User: How can a nanobody grip a site that mixes acidic side chains, polar loops and a hydrophobic patch? The target is a TerD domain-containing protein.

Target sequence: MGVTLAKGGNVSLSKAAPNLTQVLVGLGWDARSTTGAPFDLDASALVCSSGRVLGDEWFVFYNQLKSPDGSIEHTGDNLTGEGDGDDESLLVDLSKVPAHCDKIVFPVSIHMADERGQTFGQVSNAFIRVVNQADGQELARYDLSEDASTETAMIFGELYRYQGEWKFRAVGQGYASGLRGIALDFGVNVS

Starting nanobody: EVQLLESGGGEVQPGGSLRLSCAASGFNFRIHIMSWYRQAPGKQREWVSTIFNLGSTEYAESVKGRFTISRDNAKNTLYLQMSSLRAEDTAVYYCAKLNLFGKRGYDYEEDYDYWGQGTLVTVKP

Backbone model:
């Protein structure tokens, strides 16, 4: 267990890798340009307790690349991509994540989607995967297959604590409100 | 409401120094990228310097080595320490807040959503 998940599925990362501390969360997609305007997709992380970020600085995205304690770091493509390589990645040090954090949520959003007439209906081969950095083992993967013709952002997956373990859940939930709307829903003061 | 209030401008001799301050309120200062811009008489407003929320900095080539941007997140204040001032530094200096979701670059003026009223710096001939 812990290779490819259906939407809503989950897997214990701690049981798959008992000494797991360092994970790479890889996110990828193919986006078709039907208007000539390029797609500009961004991966983010929201570090949460009870459905709200721990604080506004716990929203990790292209203008805030690290959490305050360094447990989450936004990086670009760490490898020269061949075929199905990650388009963006985030590094998570599970041993540094605050004890009261129960969930880390990973949305992907289309920058300026409304202005450019772009939605996830024009995005294919979207995925999220979790990799053990110690040995490069892919622990979990979710290939999104959702009809998202009205959504401009999607939560791909989440890391969460359950009964002393870290687990991964395949989410696949779409939003029409973009990254700003997701951030607001999780309590980020985006004034 | 967002407010950016610059101070510290004035007249100075060539080679002199000034420190500009910008008191910020009404937004989450510590997570925002902040910049100084300036506008000389009859010129377009130009980017001077940027400080990121984690403390790294960027400078226009014309001011590198002479100006230092800094921030105090506890006081919600942005600073610009100017030294070795020259006549061409004469301008109104503006404090500016980057839109949290602006992505075109820290020197792209249209991504800044709030601006101070400016403080005048005059370097005497």
């Amino acid at each position: 267990m812990g290779v490819t998940l259906a939407k809503g599925g989950n897997v214990s990362l701690s049981k798959a890798a008992p000494n797991l501390t360092q994970v790479l969360v890889g996110l990828g997609w193919d986006a078709r340009s039907t208007t000539g305007a390029p797609f500009d997709l961004d991966a983010s992380a929201l570090v949460c307790s009870s459905g709200r970020v721990l604080g506004d600085e716990w929203f990790v995205f292209y203008n805030q690349l690290k959490s305050p304690d360094g447990s989450i770091e936004h990086t670009g493509d760490n490898l020269t991509g061949e075929g199905d390589g990650d388009d963006e990645s985030l590094l998570v040090d599970l041993s540094k994540v605050p004890a009261h954090c129960d969930k880390i949520v990973f949305p992907v959003s289309i920058h300026m989607a409304d202005e450019r007439g772009q939605t996830f209906g024009q995005v294919s081969n979207a995925f999220i995967r979790v990799v053990n950095q110690a040995d490069g083992q892919e622990l979990a993967r979710y290939d999104l297959s959702e009809d998202a013709s009205t959504e401009t952002a999607m939560i791909f997956g989440e890391l969460y604590r359950y009964q002393g373990e870290w687990k991964f859940r395949a989410v696949g939930q779409g939003y029409a409100s973009g990254l700003r709307g997701i951030a607001l829903d999780f309590g980020v003061n985006v004034s | 409401e967002v407010q950016l209030l610059e101070s510290g401008g004035g007249e100075v001799q060539p080679g002199g120094s000034l420190r500009l301050s910008c008191a910020a309120s009404g937004f989450n200062f510590r997570i925002h990228i902040m910049s100084w811009y300036r506008q000389a008489p009859g010129k377009q407003r130009e980017w001077v310097s940027t400080i990121f929320n984690l403390g790294s900095t960027e400078y226009a080539e014309s001011v590198k080595g002479r100006f230092t941007i800094s921030r105090d997140n506890a006081k919600n204040t942005l600073y610009l320490q100017m030294s070795s001032l020259r006549a061409e530094d004469t301008a109104v200096y503006y404090c500016a807040k980057l839109n949290l979701f602006g992505k075109r670059g820290y020197d792209y003026e249209e991504d800044y959503d709030y601006w101070g009223q400016g403080t005048l710096v005059t370097v005497k001939p």

Expert: It has to cover the nonpolar surface while supplying partners for the polar groups it takes out of water. Every structure and outcome here comes from computation, with no affinity measured. Numbering runs sequentially along each chain and follows no antibody scheme.

User: What happens with the nanobody's isoleucine 31 to arginine and phenylalanine 101 to asparagine?

Expert: Predicted binding is greatly reduced, so the starting design stays. Originally, Ile31 in CDR1 rests against the target's Asp56, Glu57 and Gln64, while Phe101 in CDR3 meets its Phe59, Phe61, Leu179, Arg180 and Val190. The mutant cannot be placed reliably. A small amide probably covers that largely hydrophobic patch poorly, though either replacement could be responsible.

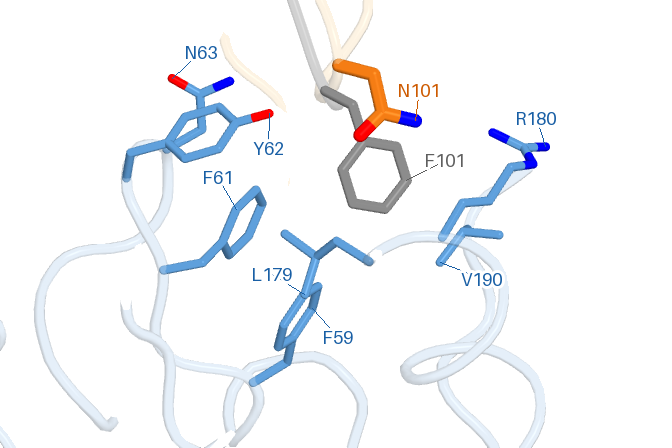
Phenylalanine 101 to asparagine, overlaid on the earlier pose, with the old side chain gray, the new one orange and target residues including Phe59, Phe61 and Leu179 blue. Throughout, dashed lines are the polar contacts of just the one model drawn; the text goes by what most predictions agree on, which may be fewer bonds.

User: And arginine 30 to lysine with asparagine 53 to threonine?

Expert: This pair is predicted to stabilize the complex and is carried forward. Lys30 keeps the salt bridge to target Glu57, and Thr53 in CDR2 keeps the hydrogen bond to target Gln64. Binder Asn28 gains hydrogen bonds to the target backbone at Asn189 and Ser191, while binder Ile31 and Phe101 lose some packing. The benefit may come from this resettling.

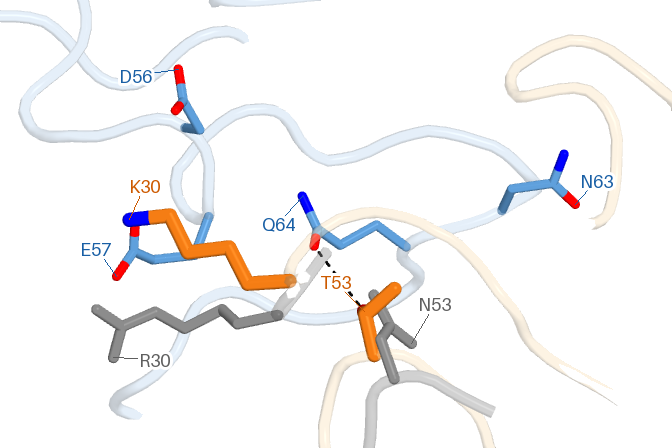
Arginine 30 to lysine and asparagine 53 to threonine, with target Glu57 and Gln64.

User: What about asparagine 28 to serine, leucine 98 to arginine and glycine 102 to alanine?

Expert: The modelled interaction gets stronger, making this the best design so far. Ser28 keeps a hydrogen bond to target Asp56 but gives up those to Asn189 and Ser191. In CDR3, Arg98 hydrogen-bonds to target Asn63, which leucine only grazed, and Ala102 preserves a backbone bond to it. Binder Thr53 and Lys97 gain bonds to the target backbone at Asn63 and Ser191, respectively. No single replacement can take the credit.

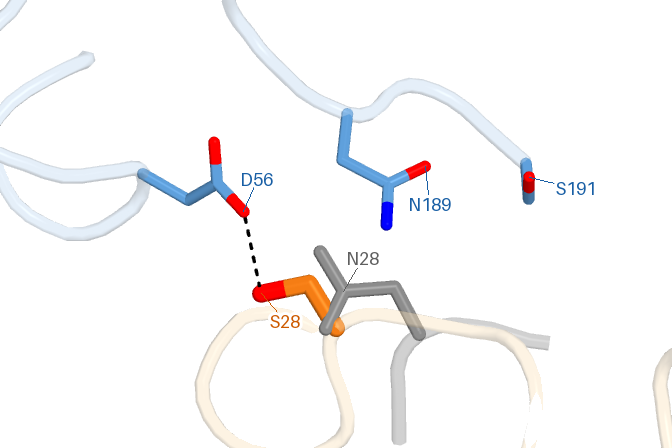
Asparagine 28 to serine, with target Asp56, Asn189 and Ser191.

User: Leucine 54 to glycine and glutamate 109 to proline?

Expert: Predicted binding is essentially unchanged, and neither is kept. Gly54 loses leucine's contact with target Lys66, and position 109 has no lasting contact either way. Binder Thr53 also loses its bond to target Gln64, suggesting that both interactions are dispensable.

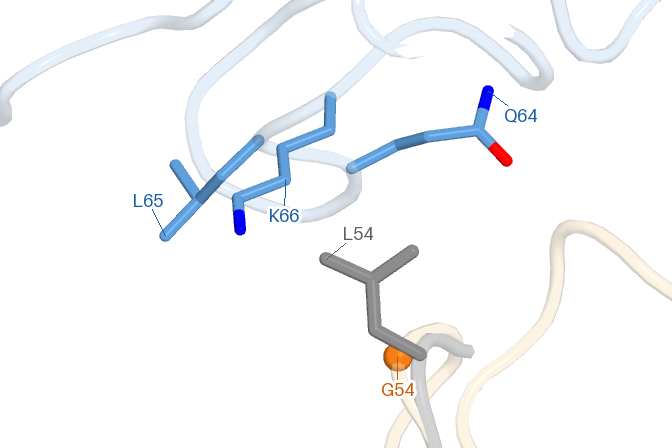
Leucine 54 to glycine, with target Gln64, Leu65 and Lys66.

User: How about serine 28 to asparagine and lysine 30 to arginine?

Expert: These reversions are predicted to destabilize the complex greatly and are dropped. Asn28 still bonds to target Asp56, but Arg30 touches target Glu57 without a salt bridge. Binder Thr53 loses its bonds to target Asn63 and Gln64, so changes in CDR1 may disturb how CDR2 sits.

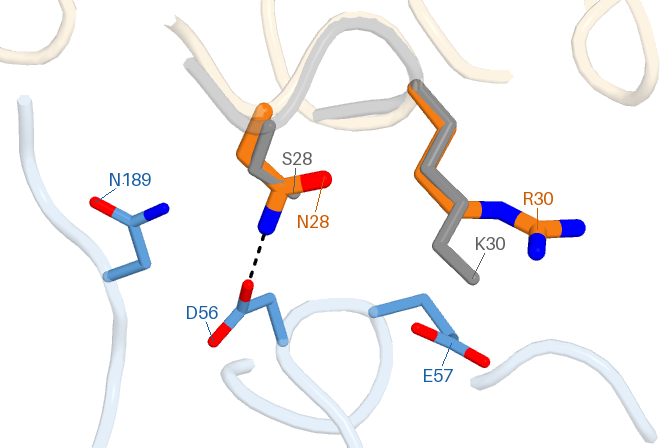
Serine 28 to asparagine and lysine 30 to arginine, with target Asp56 and Glu57.

User: What do leucine 100 to serine and lysine 103 to histidine do?

Expert: The modelled interaction gets much weaker, so neither is retained. In CDR3, Leu100 lay against target Phe61 and Val190, and Lys103 formed salt bridges with target Asp40 and Asp42. The mutant's placement is uncertain, but serine offers little nonpolar surface and histidine is mostly uncharged, so both could hurt.

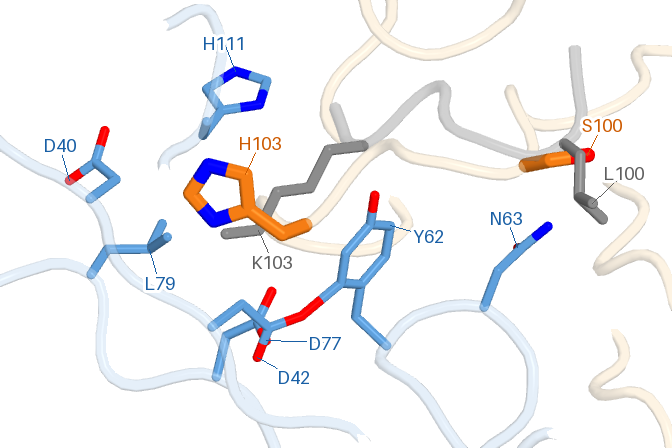
Leucine 100 to serine and lysine 103 to histidine, with target Asp40, Asp42 and Asn63.

User: And isoleucine 31 to threonine, arginine 98 to histidine and lysine 103 to histidine?

Expert: Predicted binding is sharply reduced, and the best design so far stands. Thr31 retains isoleucine's contacts, but His98 loses the bond to target Asn63. His103 touches target Tyr62 and hydrogen-bonds to His111, yet no longer pairs with the aspartates. Losing that charge pairing plausibly contributes.

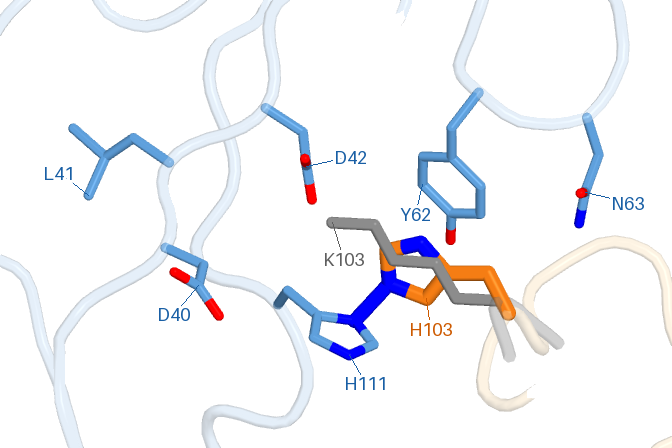
Lysine 103 to histidine, with target Asp40, Asp42, Tyr62 and His111.

User: Serine 28 to threonine with isoleucine 31 to tyrosine?

Expert: A large destabilization is predicted, and the mutant is set aside. Ser28 and Ile31 both sat against target Asp56, with Ile31 also reaching Glu57. Larger side chains might crowd this loop, but there is no dependable structure to confirm it.

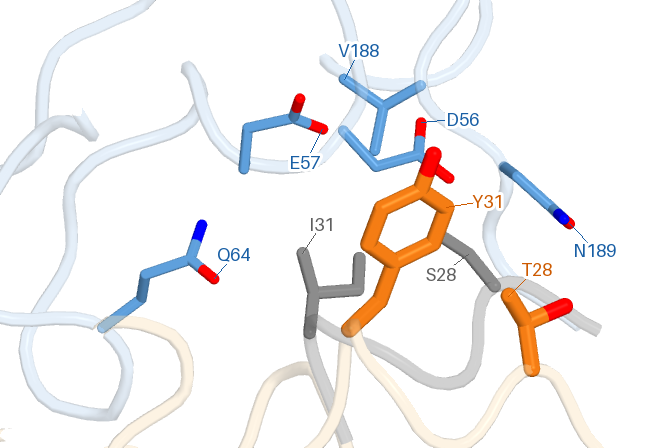
Serine 28 to threonine and isoleucine 31 to tyrosine, with target Asp56, Glu57 and Gln64.

User: What about threonine 53 to valine, leucine 54 to phenylalanine and phenylalanine 101 to tyrosine?

Expert: The modelled interaction becomes far weaker, and none is kept. With no trustworthy pose, the reasons are tentative. Valine lacks the hydroxyl that Thr53 offered target Asn63 and Gln64, Phe54 adds bulk where leucine met target Lys66, and Tyr101 would bring a hydroxyl to the hydrophobic patch.

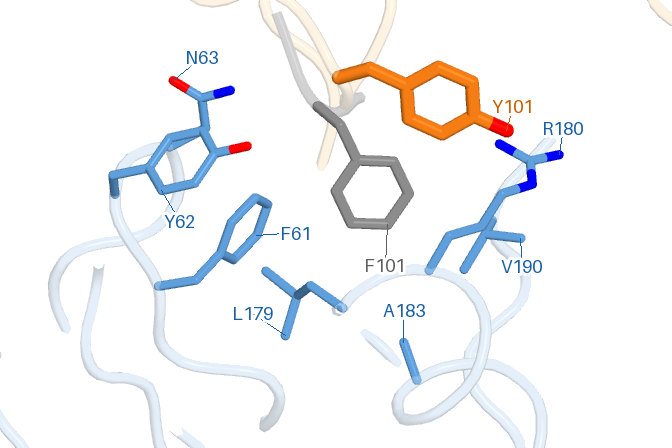
Phenylalanine 101 to tyrosine, overlaid on the earlier pose, with target Phe61, Leu179 and Arg180.

User: And serine 28 to glycine with leucine 54 to phenylalanine?

Expert: Predicted binding is reduced, so both are dropped. Gly28 loses the hydrogen bond to target Asp56, while Phe54 spreads across target Gln64, Leu65 and Lys66. The wider contact may fail to repay the lost bond, or the ring may carry its own cost.

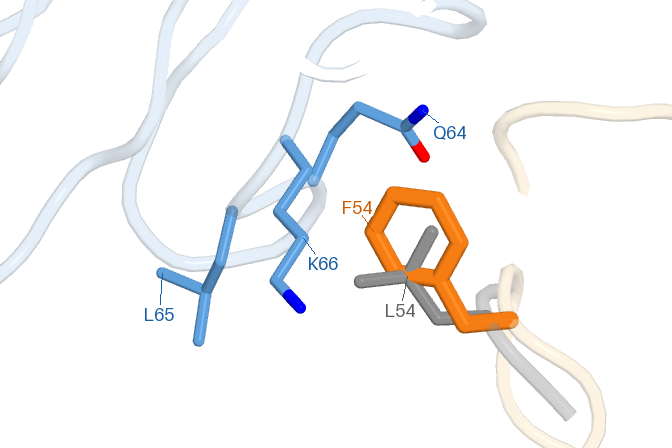
Leucine 54 to phenylalanine, with target Gln64, Leu65 and Lys66.

User: Lysine 30 to arginine, alanine 102 to glycine and lysine 103 to histidine?

Expert: Together they are predicted to destabilize the complex severely and are not adopted. Arg30 loses the salt bridge to target Glu57, Gly102's backbone bond shifts from target Asn63 to Tyr62, and His103 leaves the aspartates for target Met112. Binder Thr53 loses its hydrogen bonds too. Binder Arg104 now pairs with target Asp42, apparently without making up the difference.

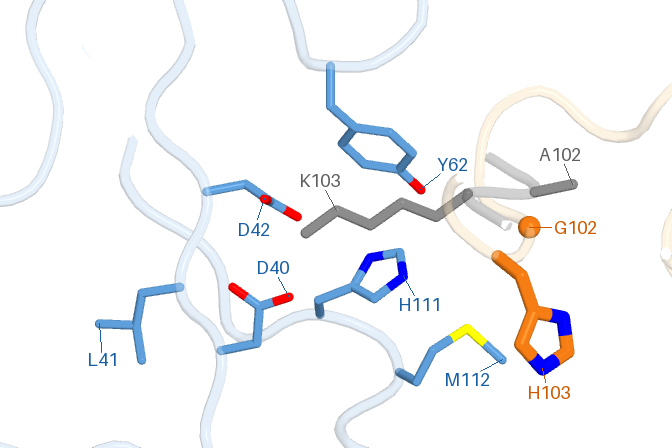
Alanine 102 to glycine and lysine 103 to histidine, with target Asp42, Tyr62 and Met112.

User: How about leucine 54 to glutamate, lysine 97 to asparagine and phenylalanine 101 to glutamine?

Expert: Predicted binding falls steeply, leaving the best design so far in place. Glu54 could in principle pair with target Lys66, but no reliable arrangement emerges. The shorter Asn97 may not reach target Ser191, and Gln101 removes the aromatic ring from the hydrophobic patch.

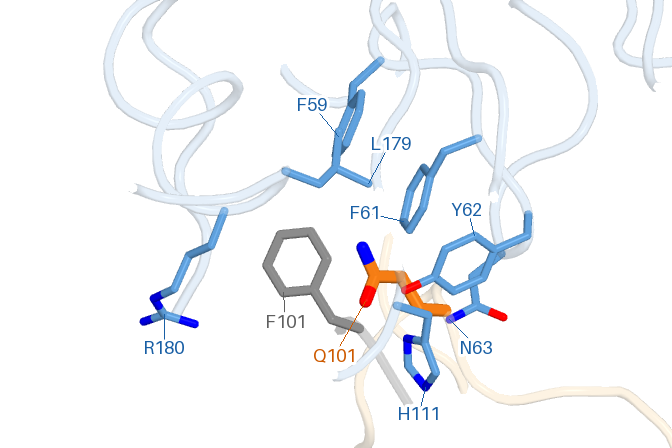
Phenylalanine 101 to glutamine, overlaid on the earlier pose, with target Phe59, Leu179 and Arg180.

User: What do arginine 104 to tyrosine and tyrosine 108 to arginine do?

Expert: Predicted binding is improved, and both CDR3 replacements are carried forward. Arg104 had no steady partner, whereas Tyr104 lies against target Asp40 and hydrogen-bonds to it. Position 108 makes no stable contact before or after, so Tyr104 is the likelier contributor, though it is not tested alone. The gain comes despite binder Arg98 losing its bond to target Asn63.

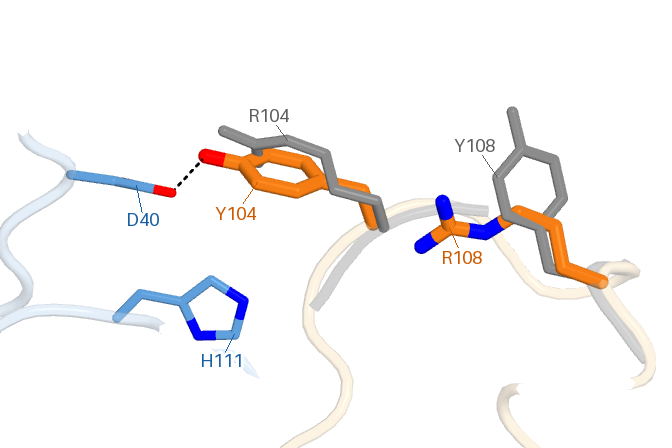
Arginine 104 to tyrosine and tyrosine 108 to arginine, with target Asp40 and His111.

User: And arginine 98 to asparagine with lysine 103 to leucine?

Expert: The modelled interaction weakens greatly, and neither is kept. Arg98 was only brushing target Asn63, whereas Lys103 paired with target Asp40 and Asp42. The mutant's pose is unresolved, but a nonpolar leucine facing those carboxylates is the more probable cause.

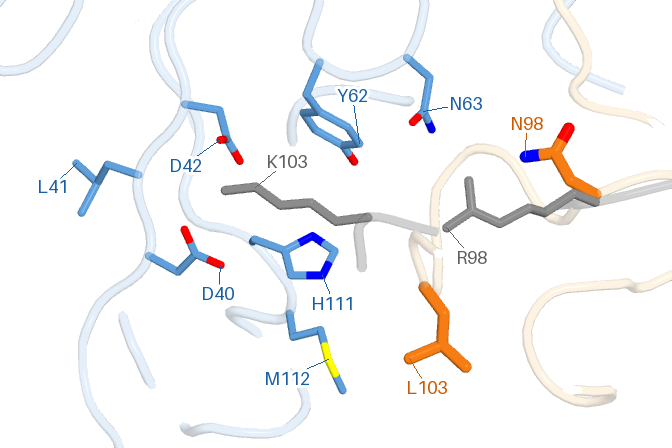
Arginine 98 to asparagine and lysine 103 to leucine, overlaid on the earlier pose, with target Asp40, Asp42 and Asn63.

User: Serine 28 to arginine and leucine 54 to arginine?

Expert: This mutant has much lower predicted binding and is discarded. Arg28 gains salt bridges to target Asp56 and Glu57, and Arg54 still touches target Lys66, bringing like charges together. Binder Ile33 loses contact with target Asn63, and binder Thr53 loses its hydrogen bonds. The new salt bridges may come at the expense of the surrounding fit.

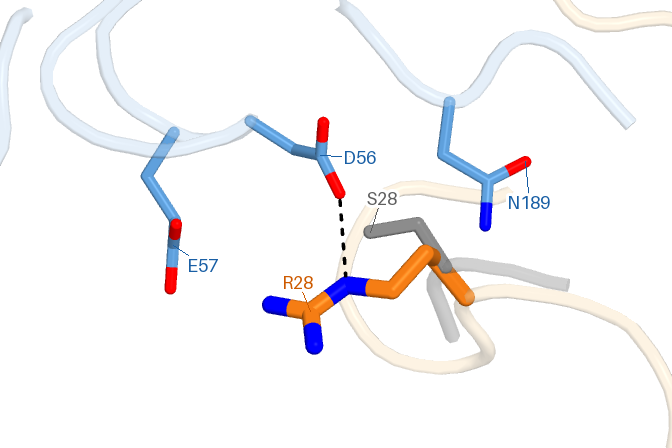
Serine 28 to arginine, with target Asp56, Glu57 and Asn189.

User: What about serine 28 to asparagine and lysine 103 to arginine?

Expert: They are predicted to destabilize the complex greatly, so the best design so far stays. Asn28 keeps the bond to target Asp56, while Arg103 pairs with target Asp42 but loses Asp40. Binder Thr53 and Lys97 also lose their bonds to the target backbone. Shape may matter as well as charge at 103, although Asn28 could share the blame.

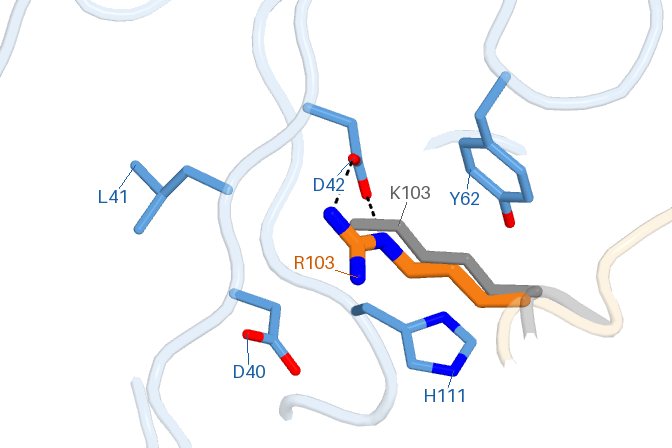
Lysine 103 to arginine, with target Asp40, Asp42, Tyr62 and His111.

User: And lysine 30 to leucine with threonine 53 to serine?

Expert: Predicted binding is about the same, and the pair is not adopted. Leu30 touches target Glu57 without a salt bridge, suggesting that this charge pair is not essential. Ser53 loses the bond to target Gln64 but keeps the one to the Asn63 backbone, which may matter more.

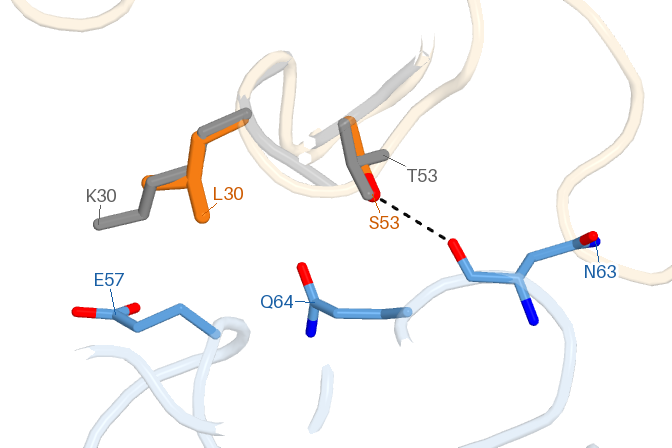
Lysine 30 to leucine and threonine 53 to serine, with target Glu57, Asn63 and Gln64.

User: Which design is best overall?

Expert: It carries Ser28, Lys30, Thr53, Arg98, Ala102, Tyr104 and Arg108. Its predicted binding is greatly improved over the start, and its interface is modelled with confidence.

Final nanobody: EVQLLESGGGEVQPGGSLRLSCAASGFSFKIHIMSWYRQAPGKQREWVSTIFTLGSTEYAESVKGRFTISRDNAKNTLYLQMSSLRAEDTAVYYCAKRNLFAKYGYDREEDYDYWGQGTLVTVKP

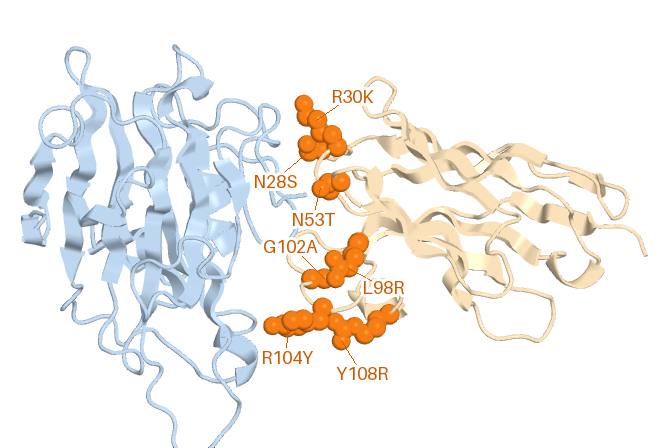
The whole final complex, with the target pale blue, the binder pale orange and side chains that differ from the start as orange spheres.

User: What does this target want from a binder?

Expert: The predictions favor a CDR3 that serves both kinds of surface. Nonpolar Leu100 and aromatic Phe101 cover the target's patch around Phe59, Phe61, Leu179 and Val190. Lys103 bridges target Asp40 and Asp42, with Tyr104 adding a hydrogen bond to Asp40.

Around that core, they favor small hydroxyl side chains at binder positions 28 and 53, facing target Asp56 and the Asn63 backbone. They also favor keeping binder Ile31 against the acidic loop and binder Lys97 within reach of target Ser191. Binder positions 30 and 54 seem more tolerant, accepting leucine and glycine respectively.

The predictions argue against polar replacements for the binder's Phe101, against histidine, leucine or even arginine at 103, and against extra bulk at 28, 30, 31 or 54. Because the replacements come in groups, each of these preferences remains an inference.